# Fitting a minibinder to the loops of the phosphatase RsbX

How does a small helical protein hold on to a surface made mostly of loops? The site on phosphoserine phosphatase RsbX, from Sandaracinus amylolyticus, is rich in glycine and exposed backbone, with charged groups lying close to a few hydrophobic side chains. A binder that covers it displaces water from polar atoms and has to offer something in return.

The target sequence: MSERLGSDARASGSIARFEIAGQARALRGVERCGDAWAAMPAGEAGVVLAVADGVGHGDAAHAASTRALALVRTLIAEDAARALTDVIARCHRDALGSVGLALLVLRAGPSGVELCGVGNVEVRSWPARESRGVSYAGTVGYRYRTTRAFTSTLERGDVLALTTDGVRSTFALSRPGASLPAYVESALDAHAREHDDATMVVVRHAED

The starting binder, 66 residues long: VDEIFEKVIRYLKKQGDDELARFVKFQYRVYRKENPDANREEVKRFFRKIFSHDSHVSLKLLRLLR

Predicted starting complex, target first:
Amino acid sequence: MSERLGSDARASGSIARFEIAGQARALRGVERCGDAWAAMPAGEAGVVLAVADGVGHGDAAHAASTRALALVRTLIAEDAARALTDVIARCHRDALGSVGLALLVLRAGPSGVELCGVGNVEVRSWPARESRGVSYAGTVGYRYRTTRAFTSTLERGDVLALTTDGVRSTFALSRPGASLPAYVESALDAHAREHDDATMVVVRHAED
Amino acid sequence: VDEIFEKVIRYLKKQGDDELARFVKFQYRVYRKENPDANREEVKRFFRKIFSHDSHVSLKLLRLLR
Repeated sequence: MSERLGSDARASGSIARFEIAGQARALRGVERCGDAWAAMPAGEAGVVLAVADGVGHGDAAHAASTRALALVRTLIAEDAARALTDVIARCHRDALGSVGLALLVLRAGPSGVELCGVGNVEVRSWPARESRGVSYAGTVGYRYRTTRAFTSTLERGDVLALTTDGVRSTFALSRPGASLPAYVESALDAHAREHDDATMVVVRHAED
Repeated sequence: VDEIFEKVIRYLKKQGDDELARFVKFQYRVYRKENPDANREEVKRFFRKIFSHDSHVSLKLLRLLR
């Protein structure tokens, strides 16, 4: 299946009726990015997106993030409807002993959007019709309180953006043009913090 | 450089959070091994990032890290 997207780099494509573009940028002067992202099929009509922000800069943060996303891929491949709280809990147990990470997992499909997160990965939507939910305080691989998944609606043309804290709060999600990769690159050029890893993933529910 | 780390650990221990202090010490040790030339501002950013999730504890800690 060629519909697997993500990593610690730039990628774009479609999964089911979802257009996706993502980019992770390592801190200047650091070879390995502590952030990572992934997109994967969730059944025939859905998609799962995950964004991880490993603590620190360098090899340990990179390893924590990429290992967590590999586990997310495995868990969703085993059961596309797996509770996102279970995905987080499984990633937490697997990450014990690591430097820890922030992790947000989002599932989109015909019936809407569901998300679950620990730490400070944020989700924004355009139009800003309703709250998509919040991540719970804590660190995957160390400690967090009991999480819950948040559900919300999804309409054709809706756009979601998932960002790590390397993207400045000045970023406001607007309606992207035809090219999601160009939108992400331009947004990161304008809003990525100079001194942190930065990641943005944008997903659009196809209008047609 | 380690002055900031020592202040952070002292703060956490004063709050009675010895388990968090041990975890933060581990995170810092790994960070310094991979970033041996990190300057004072880079270390401040490291701690600001790892504490950004705890709004009640981080206010006083953020002042220390300014």

Every structure and binding outcome here is a computed prediction, and none comes from an experiment. Each variant is made from the running best and compared with it, and its swaps are carried forward only if it replaces that design.

## Along the binder's second helix

Would the binder bind better or worse after Phe23Ser? Far worse, the prediction says. In the starting design, Phe23 sits in the second helix and packs against the target's Tyr142. With serine there, the binder has no reliably modelled position on the target. A small hydroxyl side chain cannot cover a tyrosine ring as phenylalanine does, so the loss of that packing is the likely cause.

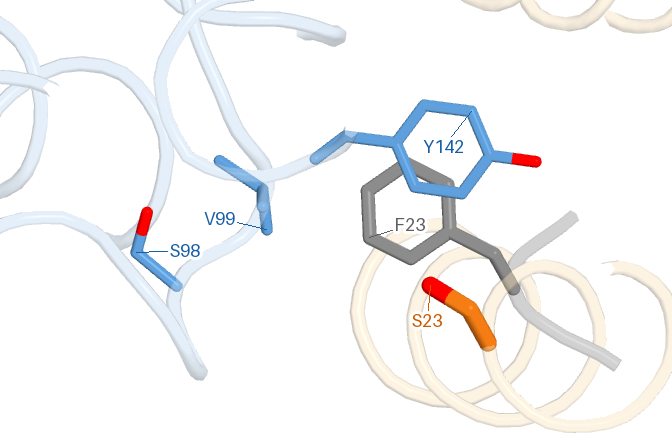
Phe23Ser near the target's Ser98, Val99 and Tyr142, with the old side chain in gray, the new one in orange and target residues in blue. Each close-up shows one of several predicted models, with close polar atoms joined by dashes; the description keeps to bonds found in a majority of the models.

Is the variant with Leu20Ile and Arg45His likely to gain or lose affinity? It is predicted to lose a great deal. Leu20, in the second helix, rests on the target's Tyr142 and hydrogen-bonds to it through the binder's backbone. Arg45, in the third helix, lies against the target's His195. The variant's placement is too uncertain to show what replaces these contacts. Isoleucine branches closer to the backbone than leucine, and histidine has less reach than arginine, but the two effects cannot be separated here.

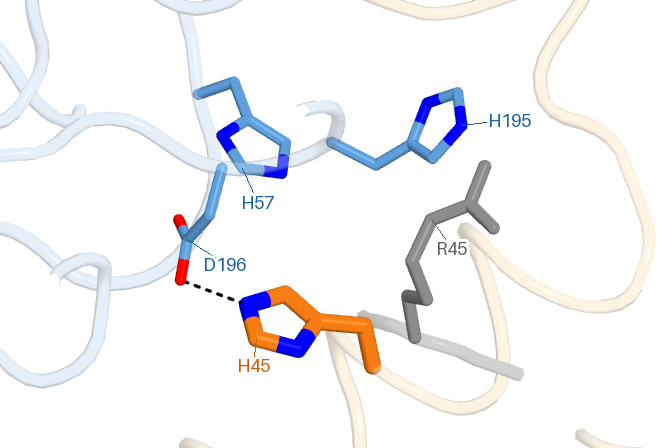
Arg45His with the target's His57, His195 and Asp196.

Would Glu19Leu be a gain or a loss for binding? A predicted loss. Glu19, in the second helix, only grazes the target's Tyr142 and Arg143. Leucine still brushes Tyr142 but no longer reaches Arg143, which forms a salt bridge with the binder's Asp17 in this variant. These contacts do not readily explain the drop. One possibility is that an acid suits the neighbourhood of the arginine better than a hydrocarbon with little to pack against.

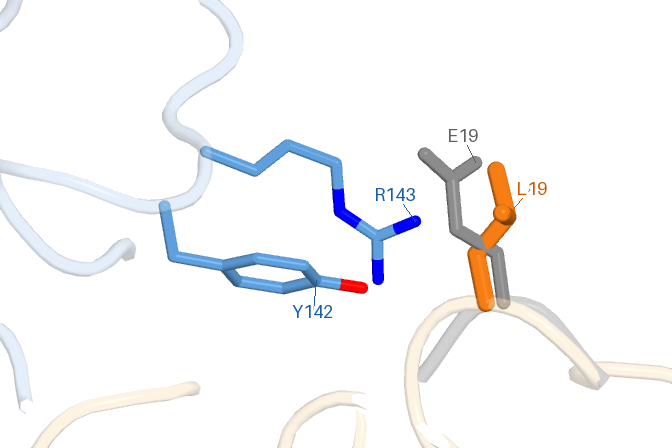
Glu19Leu beside the target's Tyr142 and Arg143.

How does the variant with Gln27His and Glu34Arg bind, compared with the running best? Much more weakly, as computed. Both positions are in the second helix. Gln27 packs on the target's Val55 and hydrogen-bonds to the backbone of its Val99. Glu34 lies against the target's Asp59 and Ala60 and hydrogen-bonds to their backbone, despite sharing the aspartate's charge.

Arginine might seem a natural partner for Asp59, yet no dependable arrangement of the complex emerges. Arginine cannot accept hydrogen bonds from backbone NH groups as glutamate can, and a histidine ring may not fit where the glutamine does. Either swap could be responsible.

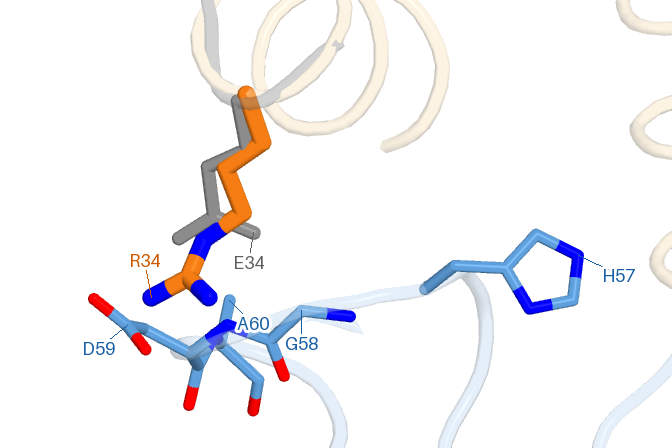
Glu34Arg, with the variant laid onto the earlier design's pose, near the target's His57, Gly58, Asp59 and Ala60.

Would the binder do better or worse with Leu20Met? Worse, according to the model. Methionine keeps this second-helix position hydrophobic, but leucine's fit against the target's Tyr142 gives way to an uncertain docking. Since the variant with isoleucine here also falls behind, shape may matter as well as hydrophobicity. Leucine's compact fork perhaps seats the tyrosine better than a flexible, unbranched chain does.

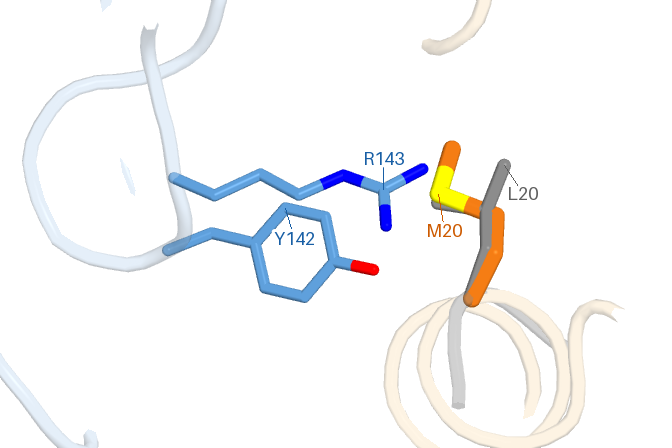
Leu20Met next to the target's Tyr142 and Arg143.

## The third helix and the target's aspartates

Should Lys49His together with His53Gly raise or lower affinity? The pair is expected to lower it. Both residues belong to the binder's third helix, where Lys49 forms salt bridges with the target's Asp53, Asp165 and Asp196, and His53 packs on the target's Asn120. The variant cannot be placed with confidence. Histidine is shorter than lysine and usually uncharged, while glycine removes a side chain and tends to loosen a helix. Both could contribute.

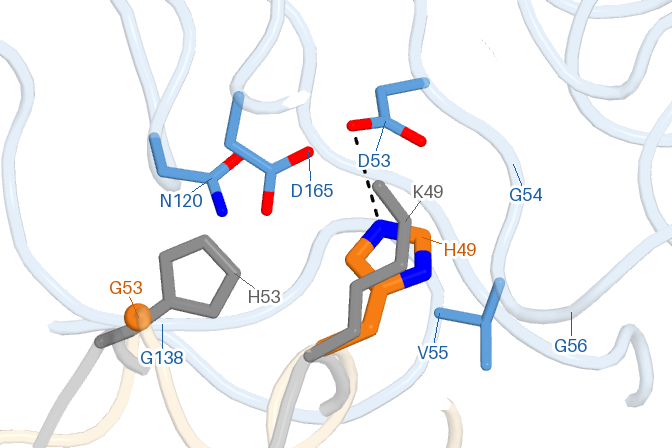
Lys49His and His53Gly among target residues including Asp53, Val55, Asn120, Gly138 and Asp165.

Is Lys49Asp a gain or a loss for binding? A large loss, in the prediction. This swap isolates the third-helix lysine that reaches the target's Asp53, Asp165 and Asp196, and no trustworthy binding geometry remains. A long, positive side chain becomes a short, negative one facing a cluster of acids. Attraction presumably turns to repulsion, and both variants at this position are consistent with a need for positive charge.

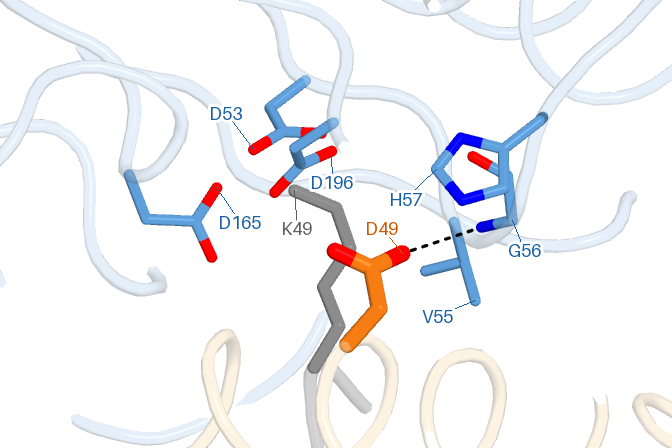
Lys49Asp near the target's Asp53, His57, Asp165 and Asp196.

## Beside the target's Val99, Asn120 and His195

How does the Phe26His variant compare with the running best? It is modelled as binding far more weakly. Phe26, in the second helix, covers the target's Ser98 and Val99, whereas the histidine version finds no convincing fit. Histidine is aromatic too, but it is smaller, and its ring nitrogens are costly to bury without partners. The patch appears to need a nonpolar face, which a ring shape alone does not supply.

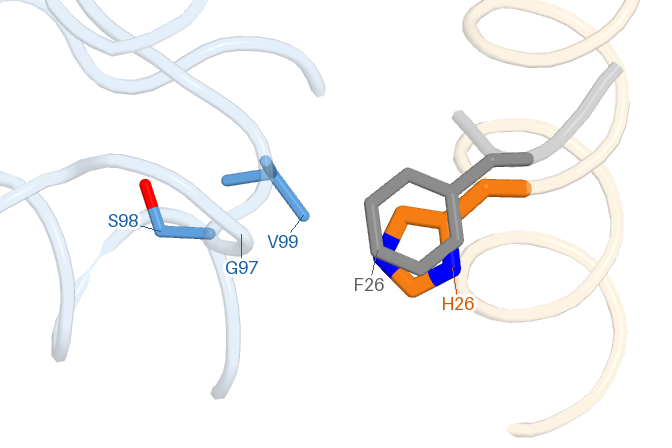
Phe26His with the target's Gly97, Ser98 and Val99.

Would binding be better or worse after His53Asn? Better, by this prediction. In the third helix, the binder's His53 simply leans on the target's Asn120. Asparagine hydrogen-bonds to that residue, and a backbone-to-backbone hydrogen bond appears between this position and the target's Gly138. The compact amide, which can both donate and accept hydrogen bonds, probably lets the helix settle closer to these loops. This variant becomes the running best.

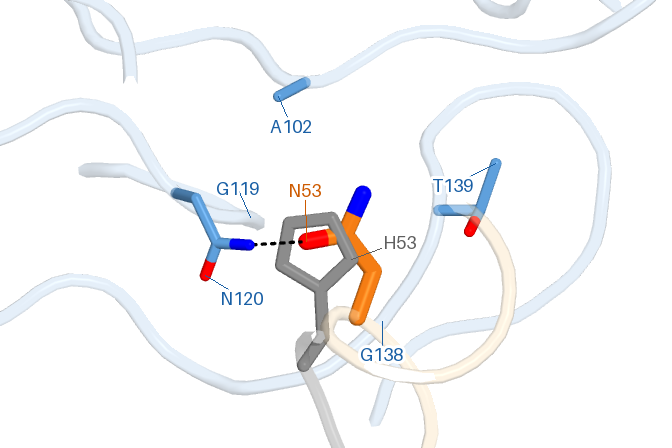
His53Asn among the target's Ala102, Gly119, Asn120, Gly138 and Thr139.

Is Arg45Gln likely to gain or lose affinity? Likely neither, as predicted affinity stays about level. Arg45 rests on the target's His195 from the third helix, and glutamine makes no lasting contact with the target. That packing therefore seems to be worth little. The result casts more suspicion on Leu20Ile in the earlier double swap, though histidine at position 45 could have problems of its own. The running best keeps its arginine.

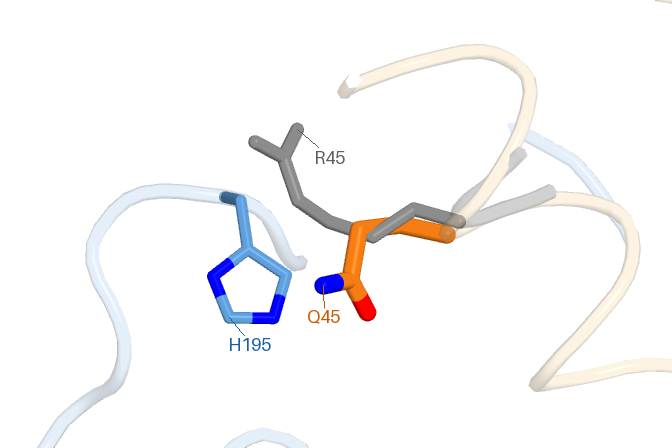
Arg45Gln beside the target's His195.

## The second helix at the target's Tyr142

Would Phe23Glu count as a gain or a loss? A heavy computed loss. The second helix again gives up the ring that packs on the target's Tyr142, and the model cannot settle on a bound position. Glutamate is longer than serine, but it brings a charge that prefers water. Both results suggest that this spot needs nonpolar bulk.

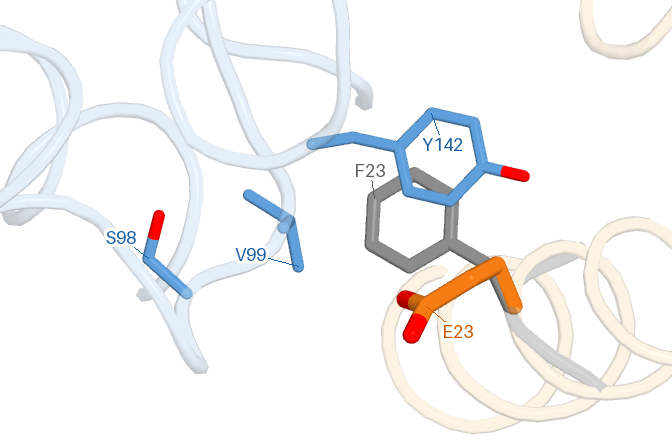
Phe23Glu, with the variant laid onto the earlier design's pose, near the target's Ser98, Val99 and Tyr142.

How does the Phe23Pro variant bind relative to the running best? Far less tightly, the model suggests. Phenylalanine's contact with the target's Tyr142 is again replaced by an unresolved interface. Proline is nonpolar, but it has little reach and lacks the backbone NH that a helix uses, so it may also distort the second helix. What all three replacements share is the loss of a broad aromatic surface.

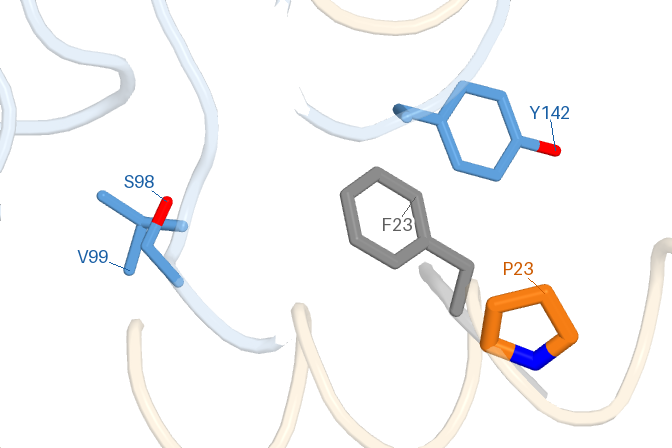
Phe23Pro with the target's Ser98, Val99 and Tyr142.

## The loop after the third helix, and the second helix nearby

Would the binder bind better or worse with Gln27Asn and Asp54His? It is predicted to bind better. In the second helix, Gln27 touches the target's Val55 and Val99. The shorter asparagine lets go of Val55 but keeps both the packing on Val99 and the hydrogen bond to its backbone. In the binder's loop, Asp54 has no persistent partner, whereas histidine packs on the target's Gly138 and Tyr142 and hydrogen-bonds to its Thr139.

Elsewhere, the binder's Glu19 now packs on Tyr142, and its Phe23 reaches Val99 as well. Histidine's flat, polar ring looks well suited to its new surroundings, but neither swap is tested alone, so the credit belongs to the pair. Both join Asn53 in the running best.

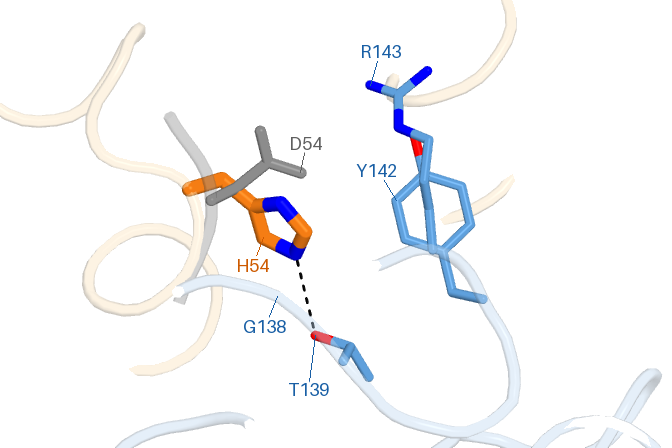
Asp54His near the target's Gly138, Thr139, Tyr142 and Arg143.

Should Ser55Pro raise or lower affinity? It is expected to raise it. The binder's Ser55, in the same loop, has no steady hold on the target, and proline only skims the target's Ala137. So light a touch hardly explains the gain. Proline restricts the backbone and may help hold the neighbouring Asn53 and His54 in place, though that is an inference. The swap is carried into the running best.

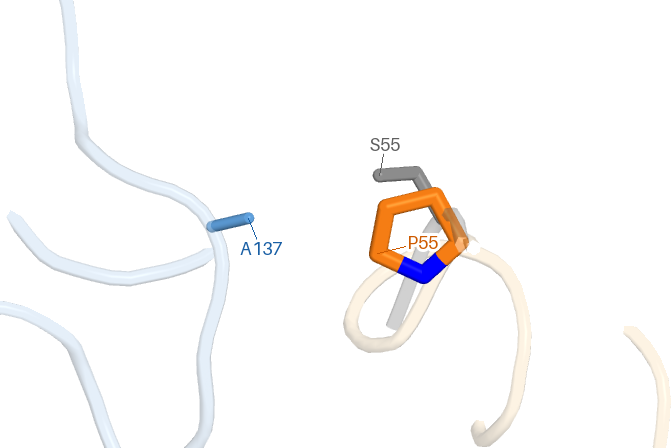
Ser55Pro beside the target's Ala137.

Would Glu19Asp with Arg22Lys be a gain or a loss? Neither one, as far as the prediction can tell. Both swaps are in the second helix and preserve charge. In the running best, Glu19 packs on the target's Tyr142 and forms a salt bridge with its Arg143, while the shorter aspartate makes only glancing contact with them. Position 22 has no regular target contact as arginine or lysine. Keeping a negative charge near Arg143 may be enough, and the running best is unchanged.

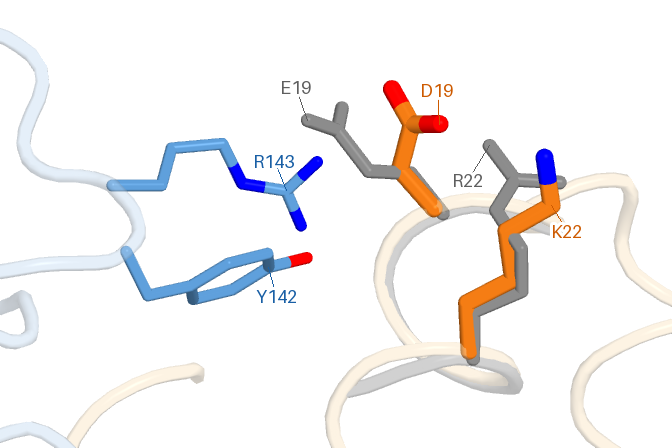
Glu19Asp and Arg22Lys with the target's Tyr142 and Arg143.

## The whole interface

The best design overall carries Gln27Asn, His53Asn, Asp54His and Ser55Pro. It is predicted to bind far better than the starting design, and its interface is modelled with confidence.

Its sequence: VDEIFEKVIRYLKKQGDDELARFVKFNYRVYRKENPDANREEVKRFFRKIFSNHPHVSLKLLRLLR

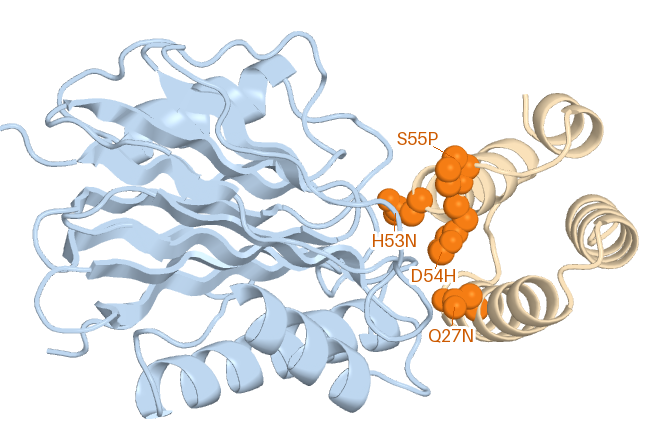
The whole final complex, with the target in pale blue, the binder in pale orange and the side chains that differ from the start as orange spheres.

What does this target want from a binder? The predictions favor a hydrophobic face on the second helix, with Leu20 and Phe23 against the target's Tyr142, and Phe23 and Phe26 against its Val99. They also favor a long, positive side chain at binder position 49, where lysine meets the target's Asp53, Asp165 and Asp196.

Around these anchors, the predictions favor polar groups that pair with the target's loops. The binder's Asn53 serves the target's Asn120 and Gly138, Asn27 and His54 help as a pair, and proline suits the loop at position 55. Glu34 bonds to the backbone of the target's Asp59 and Ala60, though its contribution is never isolated. An acid is preferred to leucine at binder position 19, while positions 22 and 45 tolerate lysine and glutamine respectively.

The changes to avoid, on these predictions, are small or polar replacements for the binder's Phe23 and Phe26, proline at position 23, a differently shaped hydrophobe in place of Leu20, and a negative charge at position 49.